Designing a minibinder against an acylphosphatase

How can a small protein hold a surface that mixes glycine-rich loops, aromatic rings and positively charged arginines? Exposed backbone offers hydrogen bonds, rings offer nonpolar surface, and charges are costly to bury without a partner. This site, on an acylphosphatase from Thermoprotei, poses all three problems at once.

The target sequence is: MKRVVIRLYGIVQGVGMRYYVWREARKLGLRGYVRNLDDGSVEVVAEGDEGAIEDLISRVRDEGPGFITDVKVVYEDFKGDFKDFKILH

The starting minibinder, of 67 residues, is: MEEEFVVAAIDRKTGEVLYKEYLSLETDLDEVVRRWKRRFPGEDFKAFVFDGPFEPKNIELARLFLR

Here is the predicted structure of the unmutated complex.
């Protein structure tokens, strides 16, 4: 079990990125959240199987909506705080 | 019911909106797209999801990403 914080930059807000991440994260059995940040980026926090996390990142890069200019990925200690995967506003 | 997201079918050739439908968390996006393809099997469109409500500026944004 791993925890990841992903930050997506580019044309990533308003294009359904939060919906896409939410849907794929649920398919992969991940818990956490996705939200739009004030600087125009999207933050994804996910916990679960390391392979599922890597799959999520690959799906976002390869098939995600909008246009990603940069992806920052930071692994953190697993906390187990999430009950599901949510879209935050 | 609050409508947070909209899926729209955008014609790849003309950029026009062919269909749109509001999404709830209970909506199966794949089923929506399959229903559209069954109704018009000859259409060549790309489905886009937007933050709702759907507005004319969503169409302009979608056109940047037609492929």
């Amino acid at each position: 079990m791993k925890r990841v914080v992903i930050r997506l930059y580019g044309i990533v807000q308003g294009v359904g990125m939060r919906y896409y991440v939410w849907r794929e994260a649920r398919k992969l059995g991940l818990r956490g959240y996705v939200r739009n940040l004030d600087d125009g980026s999207v933050e994804v926090v996910a916990e679960g199987d390391e392979g599922a996390i890597e799959d999520l990142i690959s799906r976002v890069r390869d098939e995600g909506p909008g246009f990603i200019t940069d992806v920052k990925v930071v692994y953190e200690d697993f906390k187990g705080d999430f009950k599901d995967f949510k879209i935050l506003h | 019911m609050e409508e947070e997201f909209v899926v729209a079918a955008i014609d790849r050739k003309t950029g026009e909106v062919l269909y749109k439908e509001y999404l709830s968390l209970e909506t199966d996006l794949d089923e929506v797209v399959r229903r559209w393809k069954r109704r018009f099997p000859g259409e060549d469109f790309k489905a886009f999801v937007f933050d709702g409500p759907f507005e004319p500026k969503n169409i302009e944004l979608a056109r940047l990403f037609l492929r």

All structures and outcomes here come from computation, not measurement. Each variant is compared with the baseline, the best design so far, and every replacement is in the binder.

1. Q: N58H/I59V changes two residues of the binder's second helix, neither in steady contact with the target. What follows? A: The variant ranks higher and becomes the baseline. His58 grazes target Gly14, while Val59 makes no lasting contact. So light a touch hardly explains the gain, and neither replacement can be credited alone.

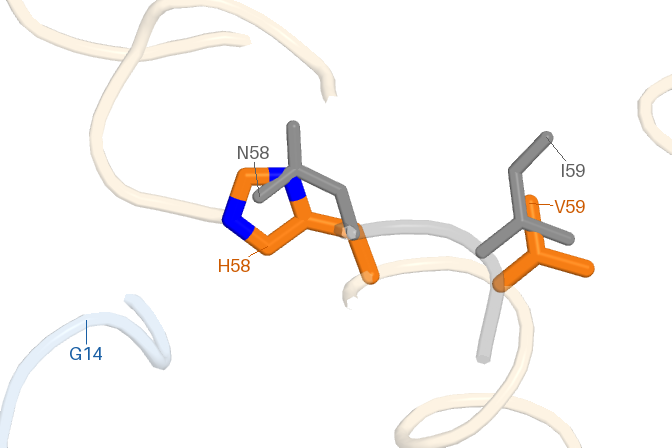
N58H/I59V near target Gly14, with old side chains gray, new ones orange and target residues blue. Dashes in these pictures mark polar contacts in a single prediction; only those that persist from model to model count as bonds in the text.

2. Q: Binder Phe65, in the same helix, rests against target Gly66 and Phe67. How does F65I fare? A: Predicted affinity is about the same, so the baseline keeps Phe65. Ile65 has no steady partner on the target, which suggests that the ring's contacts contribute little at this stage.

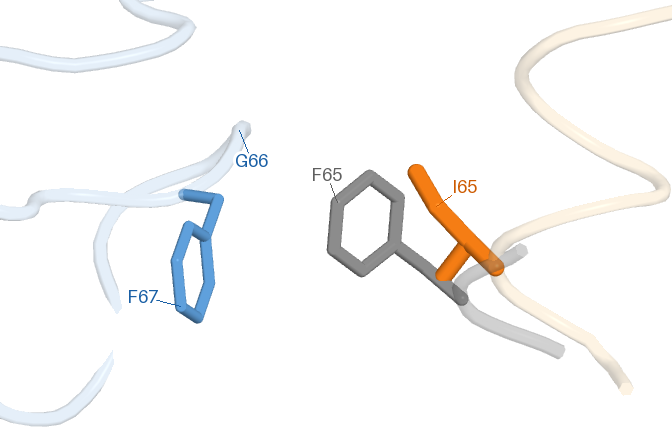
F65I beside target Gly66 and Phe67.

3. Q: Binder Phe5, on the first strand, lies against target Tyr19 and Ile87, while Asp30, in the binder's first helix, forms a salt bridge with target Arg23. What does F5Y/D30A do? A: Predicted affinity decreases sharply, and the variant is dropped. It cannot be placed reliably on the target. An added hydroxyl may suit the nonpolar contact poorly, or the missing charge pair may be responsible.

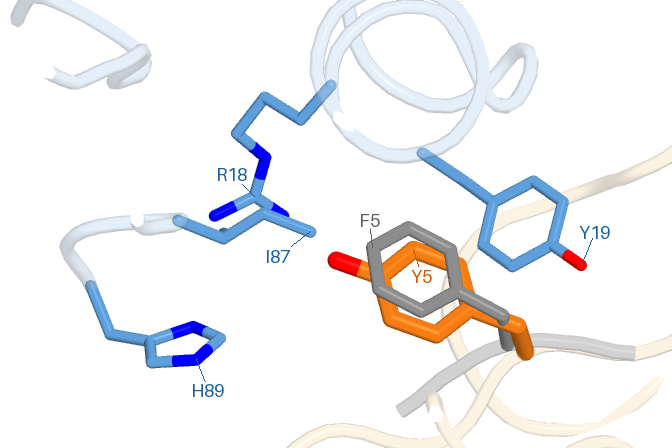
F5Y among target Arg18, Tyr19, Ile87 and His89.

4. Q: Binder Asp51, on the third strand, hydrogen-bonds to the backbone of target Gly14 and Gly16 and pairs with target Arg18. Thr27, in a binder loop, brushes target Tyr19. What comes of T27N/D51N? A: It ranks far lower, and the baseline stands. No dependable binding geometry emerges. Asparagine keeps aspartate's shape without its charge, so losing the salt bridge is a plausible cause, although T27N may contribute.

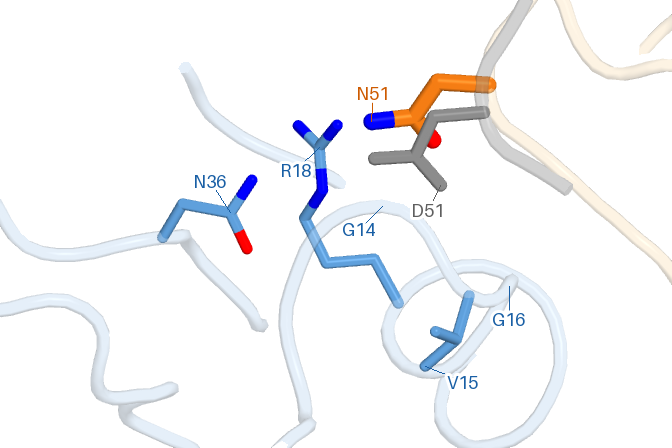
D51N with target Gly14, Val15, Gly16, Arg18 and Asn36.

5. Q: V6S/I10V/Y22K alters the first two strands, at positions with no steady target contact. Where does it rank? A: It ranks higher, and all three replacements carry forward. The new residues also stay off the target, but binder Phe65 now reaches target Ile11. A small adjustment of the fold may lie behind this.

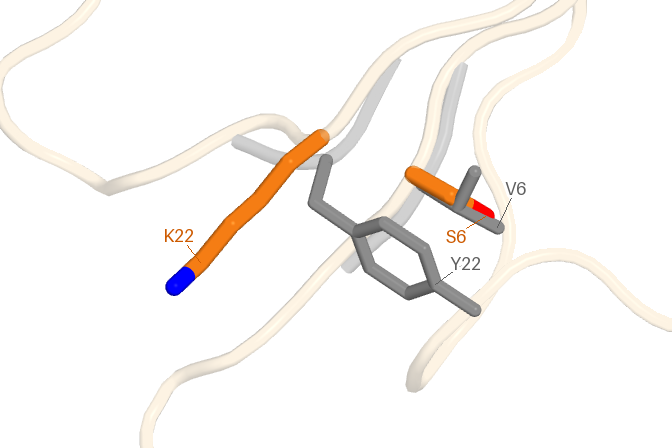
V6S/Y22K, with no target residue near enough to draw.

6. Q: Binder Val49, on the third strand, sits against target Gly16 and Tyr19. Binder Phe5 meets target Tyr19 and Ile87, and binder Phe65 meets target Ile11, Gly66 and Phe67. What about F5V/V49L/F65A? A: This variant is predicted to bind much more weakly and is set aside. Its placement is uncertain. Removing two rings while enlarging the valine probably spoils the fit, even though all three positions remain nonpolar.

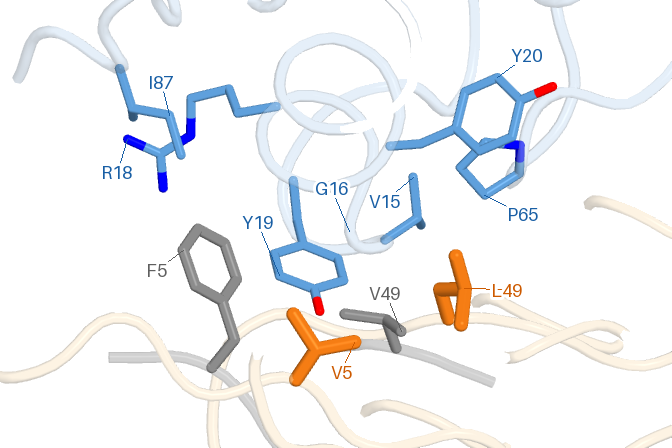
F5V/V49L with target residues including Gly16, Tyr19 and Ile87.

7. Q: The binder has its own Tyr19, on the second strand, without steady target contact. What is the effect of Y19D? A: Predicted affinity increases, and Asp19 joins the baseline. It has no lasting partner either, so contacts do not explain the gain. Added negative charge might favor an arginine-bearing site from a distance.

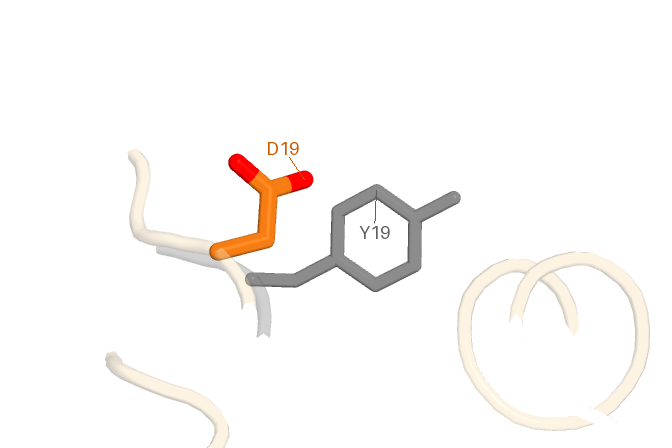
Y19D in the binder, with no target residue close enough to show.

8. Q: Binder Leu23, on the second strand, shares target Tyr19 with binder Phe5, which also touches target Ile87. How does F5L/L23V compare? A: It ranks far below the baseline and is not kept. The modelled complex is unreliable. Both side chains shrink, which may leave the target's tyrosine poorly covered.

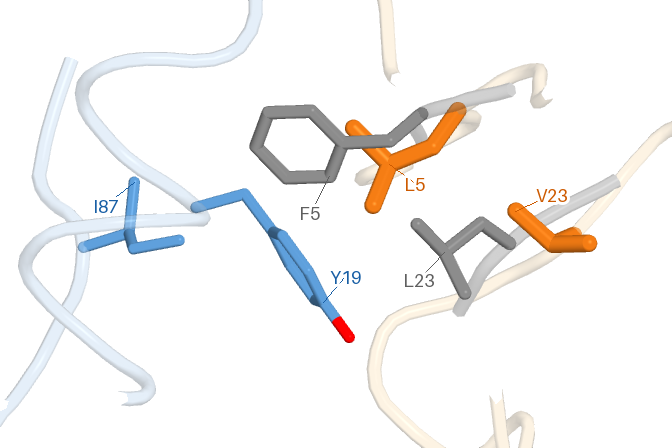
F5L/L23V beside target Tyr19 and Ile87.

9. Q: Leu25, in a binder loop, nestles against target Tyr19, Trp22 and Ile87, while binder Phe50 skims target Gly14, Val15 and Gly16. What does L25F/F50V bring? A: Predicted affinity is much lower, leaving the baseline unchanged. Phe25 retains target Trp22 and Ile87, but both it and binder Leu29 are off target Tyr19. Val50 still skims the same loop, and binder Phe5 gains contact with target Arg18. The bulkier Phe25 may disturb packing around the tyrosine, or Val50 may support the fold less well.

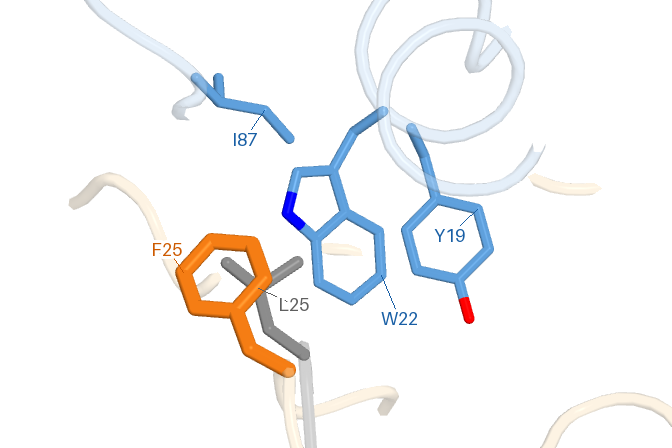
L25F with target Tyr19, Trp22 and Ile87.

10. Q: E43I/E60V replaces glutamates in a loop and the second helix, neither steadily touching the target. What happens? A: The variant is predicted to bind more tightly and becomes the baseline. Neither new residue engages the target, but binder Glu3 now touches target Ile87, and binder Asp51 gains a backbone-to-backbone hydrogen bond with target Gly14. The benefit therefore seems indirect.

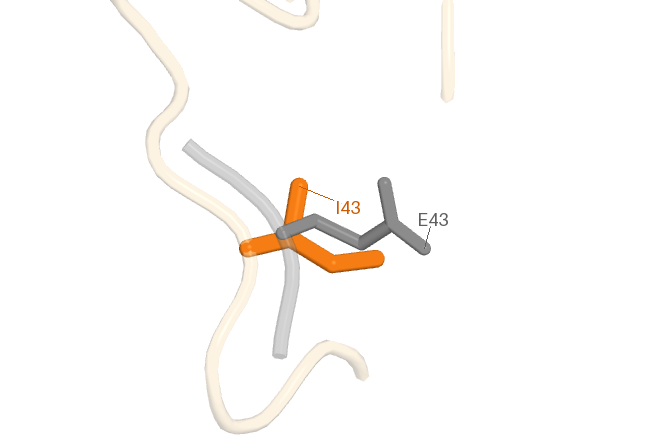
E43I, with no target residue within drawing range.

11. Q: Binder Leu25 contacts target Tyr19, Trp22 and Ile87, and binder Asp51 engages target Gly14, Gly16 and Arg18. How does L25P/D51P turn out? A: Predicted affinity decreases steeply, so both original residues stay. No trustworthy arrangement is found. Proline restricts the backbone and has neither an amide hydrogen nor a charge, so it probably cannot reproduce Asp51's bonds, and it may also reshape the loop at position 25.

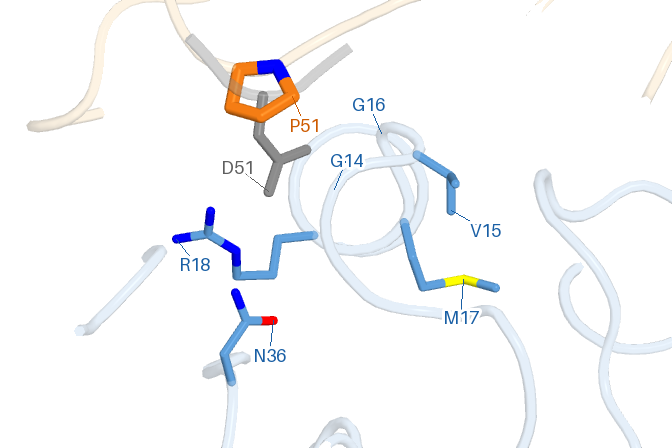
D51P beside target Gly14 through Arg18, and Asn36.

12. Q: Binder Leu23 leans on target Tyr19, and binder Phe50 lightly touches target Gly14 through Gly16. Where does L23G/F50H land? A: It ranks much lower and is discarded. Its position on the target is unresolved. Glycine removes a packing side chain and may loosen the strand, while the more polar histidine could also unsettle the fold.

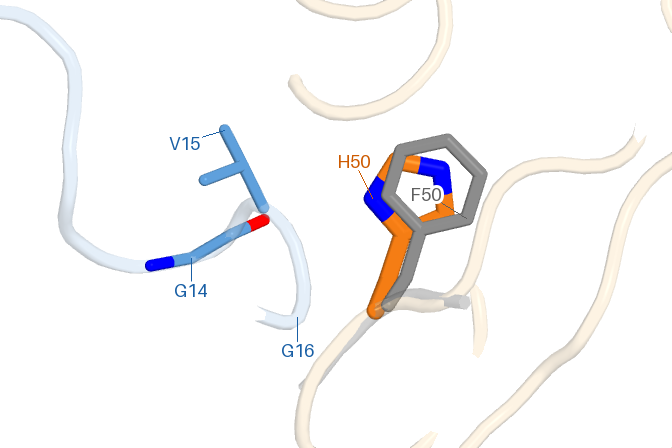
F50H near target Gly14, Val15 and Gly16.

13. Q: Binder Glu3 pairs with target Arg18 and touches target Ile87, binder Phe5 lies against target Tyr19 and Ile87, and binder Thr27 now has no steady contact. What results from E3N/F5R/T27E? A: Far weaker binding is predicted, and the baseline holds. New contacts cannot be assigned with confidence. Removing an acid and adding a positive charge near target Arg18 could turn attraction into repulsion, besides costing the phenyl ring.

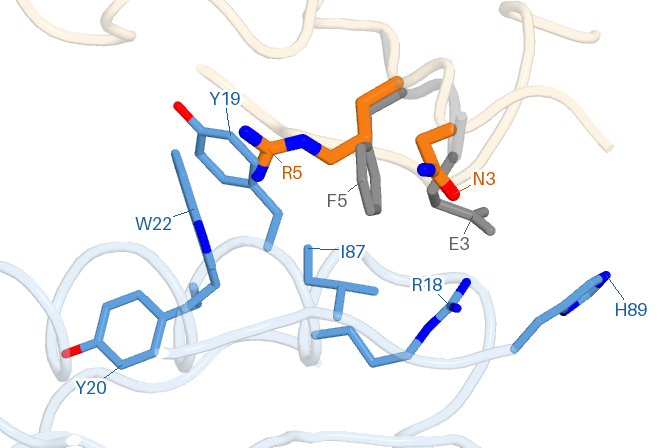
E3N/F5R laid onto the baseline's pose, with target residues including Arg18, Tyr19 and Ile87.

14. Q: Binder Leu29, in the first helix, presses against target Tyr19 and Arg23, and binder Phe65 against target Ile11, Gly66 and Phe67. What does L29E/F65Y yield? A: Predicted affinity is far lower, and neither replacement is kept. Yet Glu29 still touches target Tyr19, hydrogen-bonds to it and forms a salt bridge with target Arg23. Meanwhile, binder Tyr65, Glu3 and Val49 lose packing against target Ile11, Ile87 and Gly16, respectively. The new polar bonds may not repay that loss and the cost of shedding water.

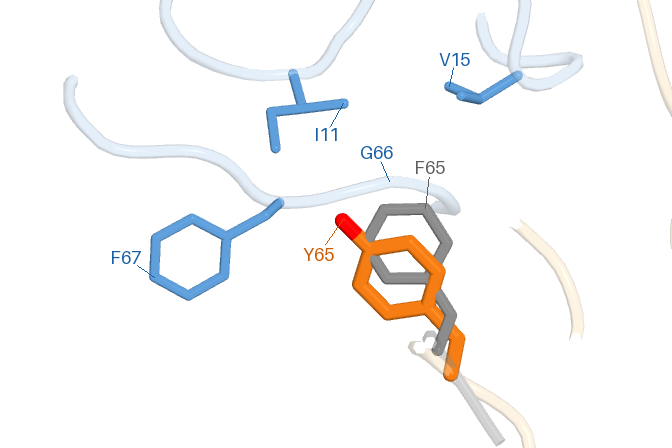
F65Y among target Ile11, Val15, Gly66 and Phe67.

15. Q: F5Y/D51T changes the ring beside target Tyr19 and Ile87, and the acid that meets target Gly14, Gly16 and Arg18. How does it rank? A: It ranks far lower, so Phe5 and Asp51 remain. No convincing complex forms in the model. Threonine cannot supply the salt bridge, and tyrosine again appears in a large loss, but their effects cannot be separated.

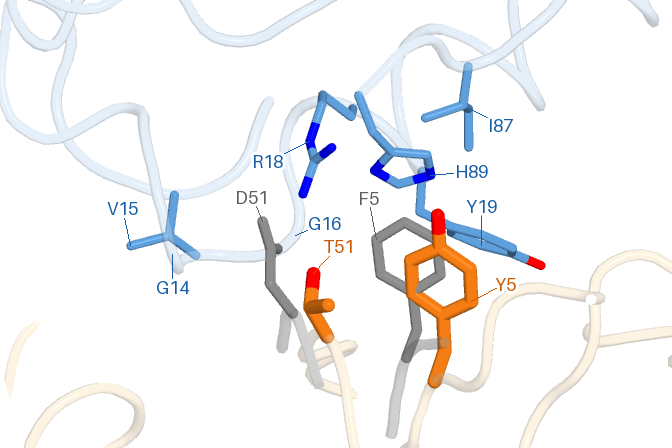
F5Y/D51T with target residues including Gly14, Gly16, Arg18, Tyr19 and Ile87.

16. Q: Binder Leu25 touches target Tyr19, Trp22 and Ile87, binder Asp51 bonds to the target's glycine loop and Arg18, and binder His58 grazes target Gly14. What follows from L25V/D51K/H58F? A: Predicted affinity decreases greatly, and the variant is left behind. Its binding geometry is uncertain. Reversing the charge beside target Arg18 is a likely cause, though the other replacements may add to it.

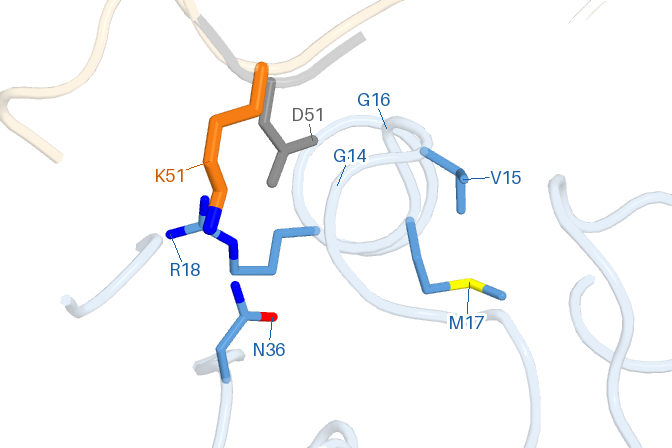
D51K laid onto the baseline's pose, near target Gly14 through Arg18, and Asn36.

The best design overall is variant 10, which carries V6S/I10V/Y19D/Y22K/E43I/N58H/I59V/E60V. It ranks far higher than the start, and its interface is predicted with confidence.

Its sequence is: MEEEFSVAAVDRKTGEVLDKEKLSLETDLDEVVRRWKRRFPGIDFKAFVFDGPFEPKHVVLARLFLR

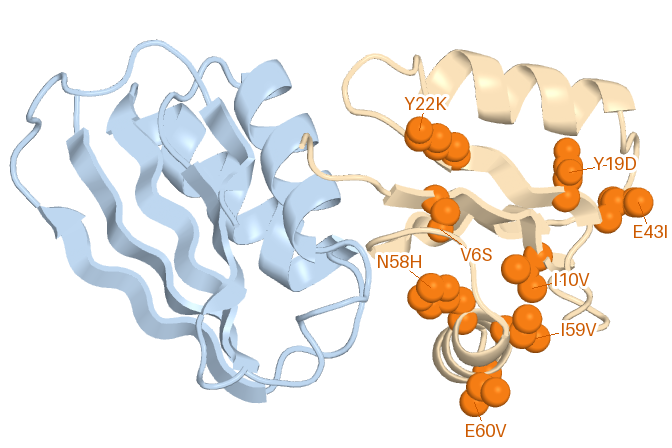
The final complex, with the target pale blue, the binder pale orange and side chains that differ from the start as orange spheres.

What does this target want from a binder? The predictions favor a closely fitted nonpolar cluster around target Tyr19, built from binder Phe5, Leu23, Leu25, Leu29 and Val49 and extending to target Trp22 and Ile87. They also favor acids beside that cluster: binder Asp51 bonds to the backbone of target Gly14 and Gly16 and joins binder Glu3 in pairing with target Arg18, while binder Asp30 pairs with target Arg23. Binder Phe65 covers target Ile11, Gly66 and Phe67, although isoleucine does about as well in an early baseline.

The predictions disfavor variants that resize the cluster, add polarity to it, remove or reverse those acidic charges, or put proline or glycine at contact positions. Every such loss involves several replacements, so no single position is shown to be essential. The predicted gains come from keeping the central contacts and changing residues that touch the target little or not at all.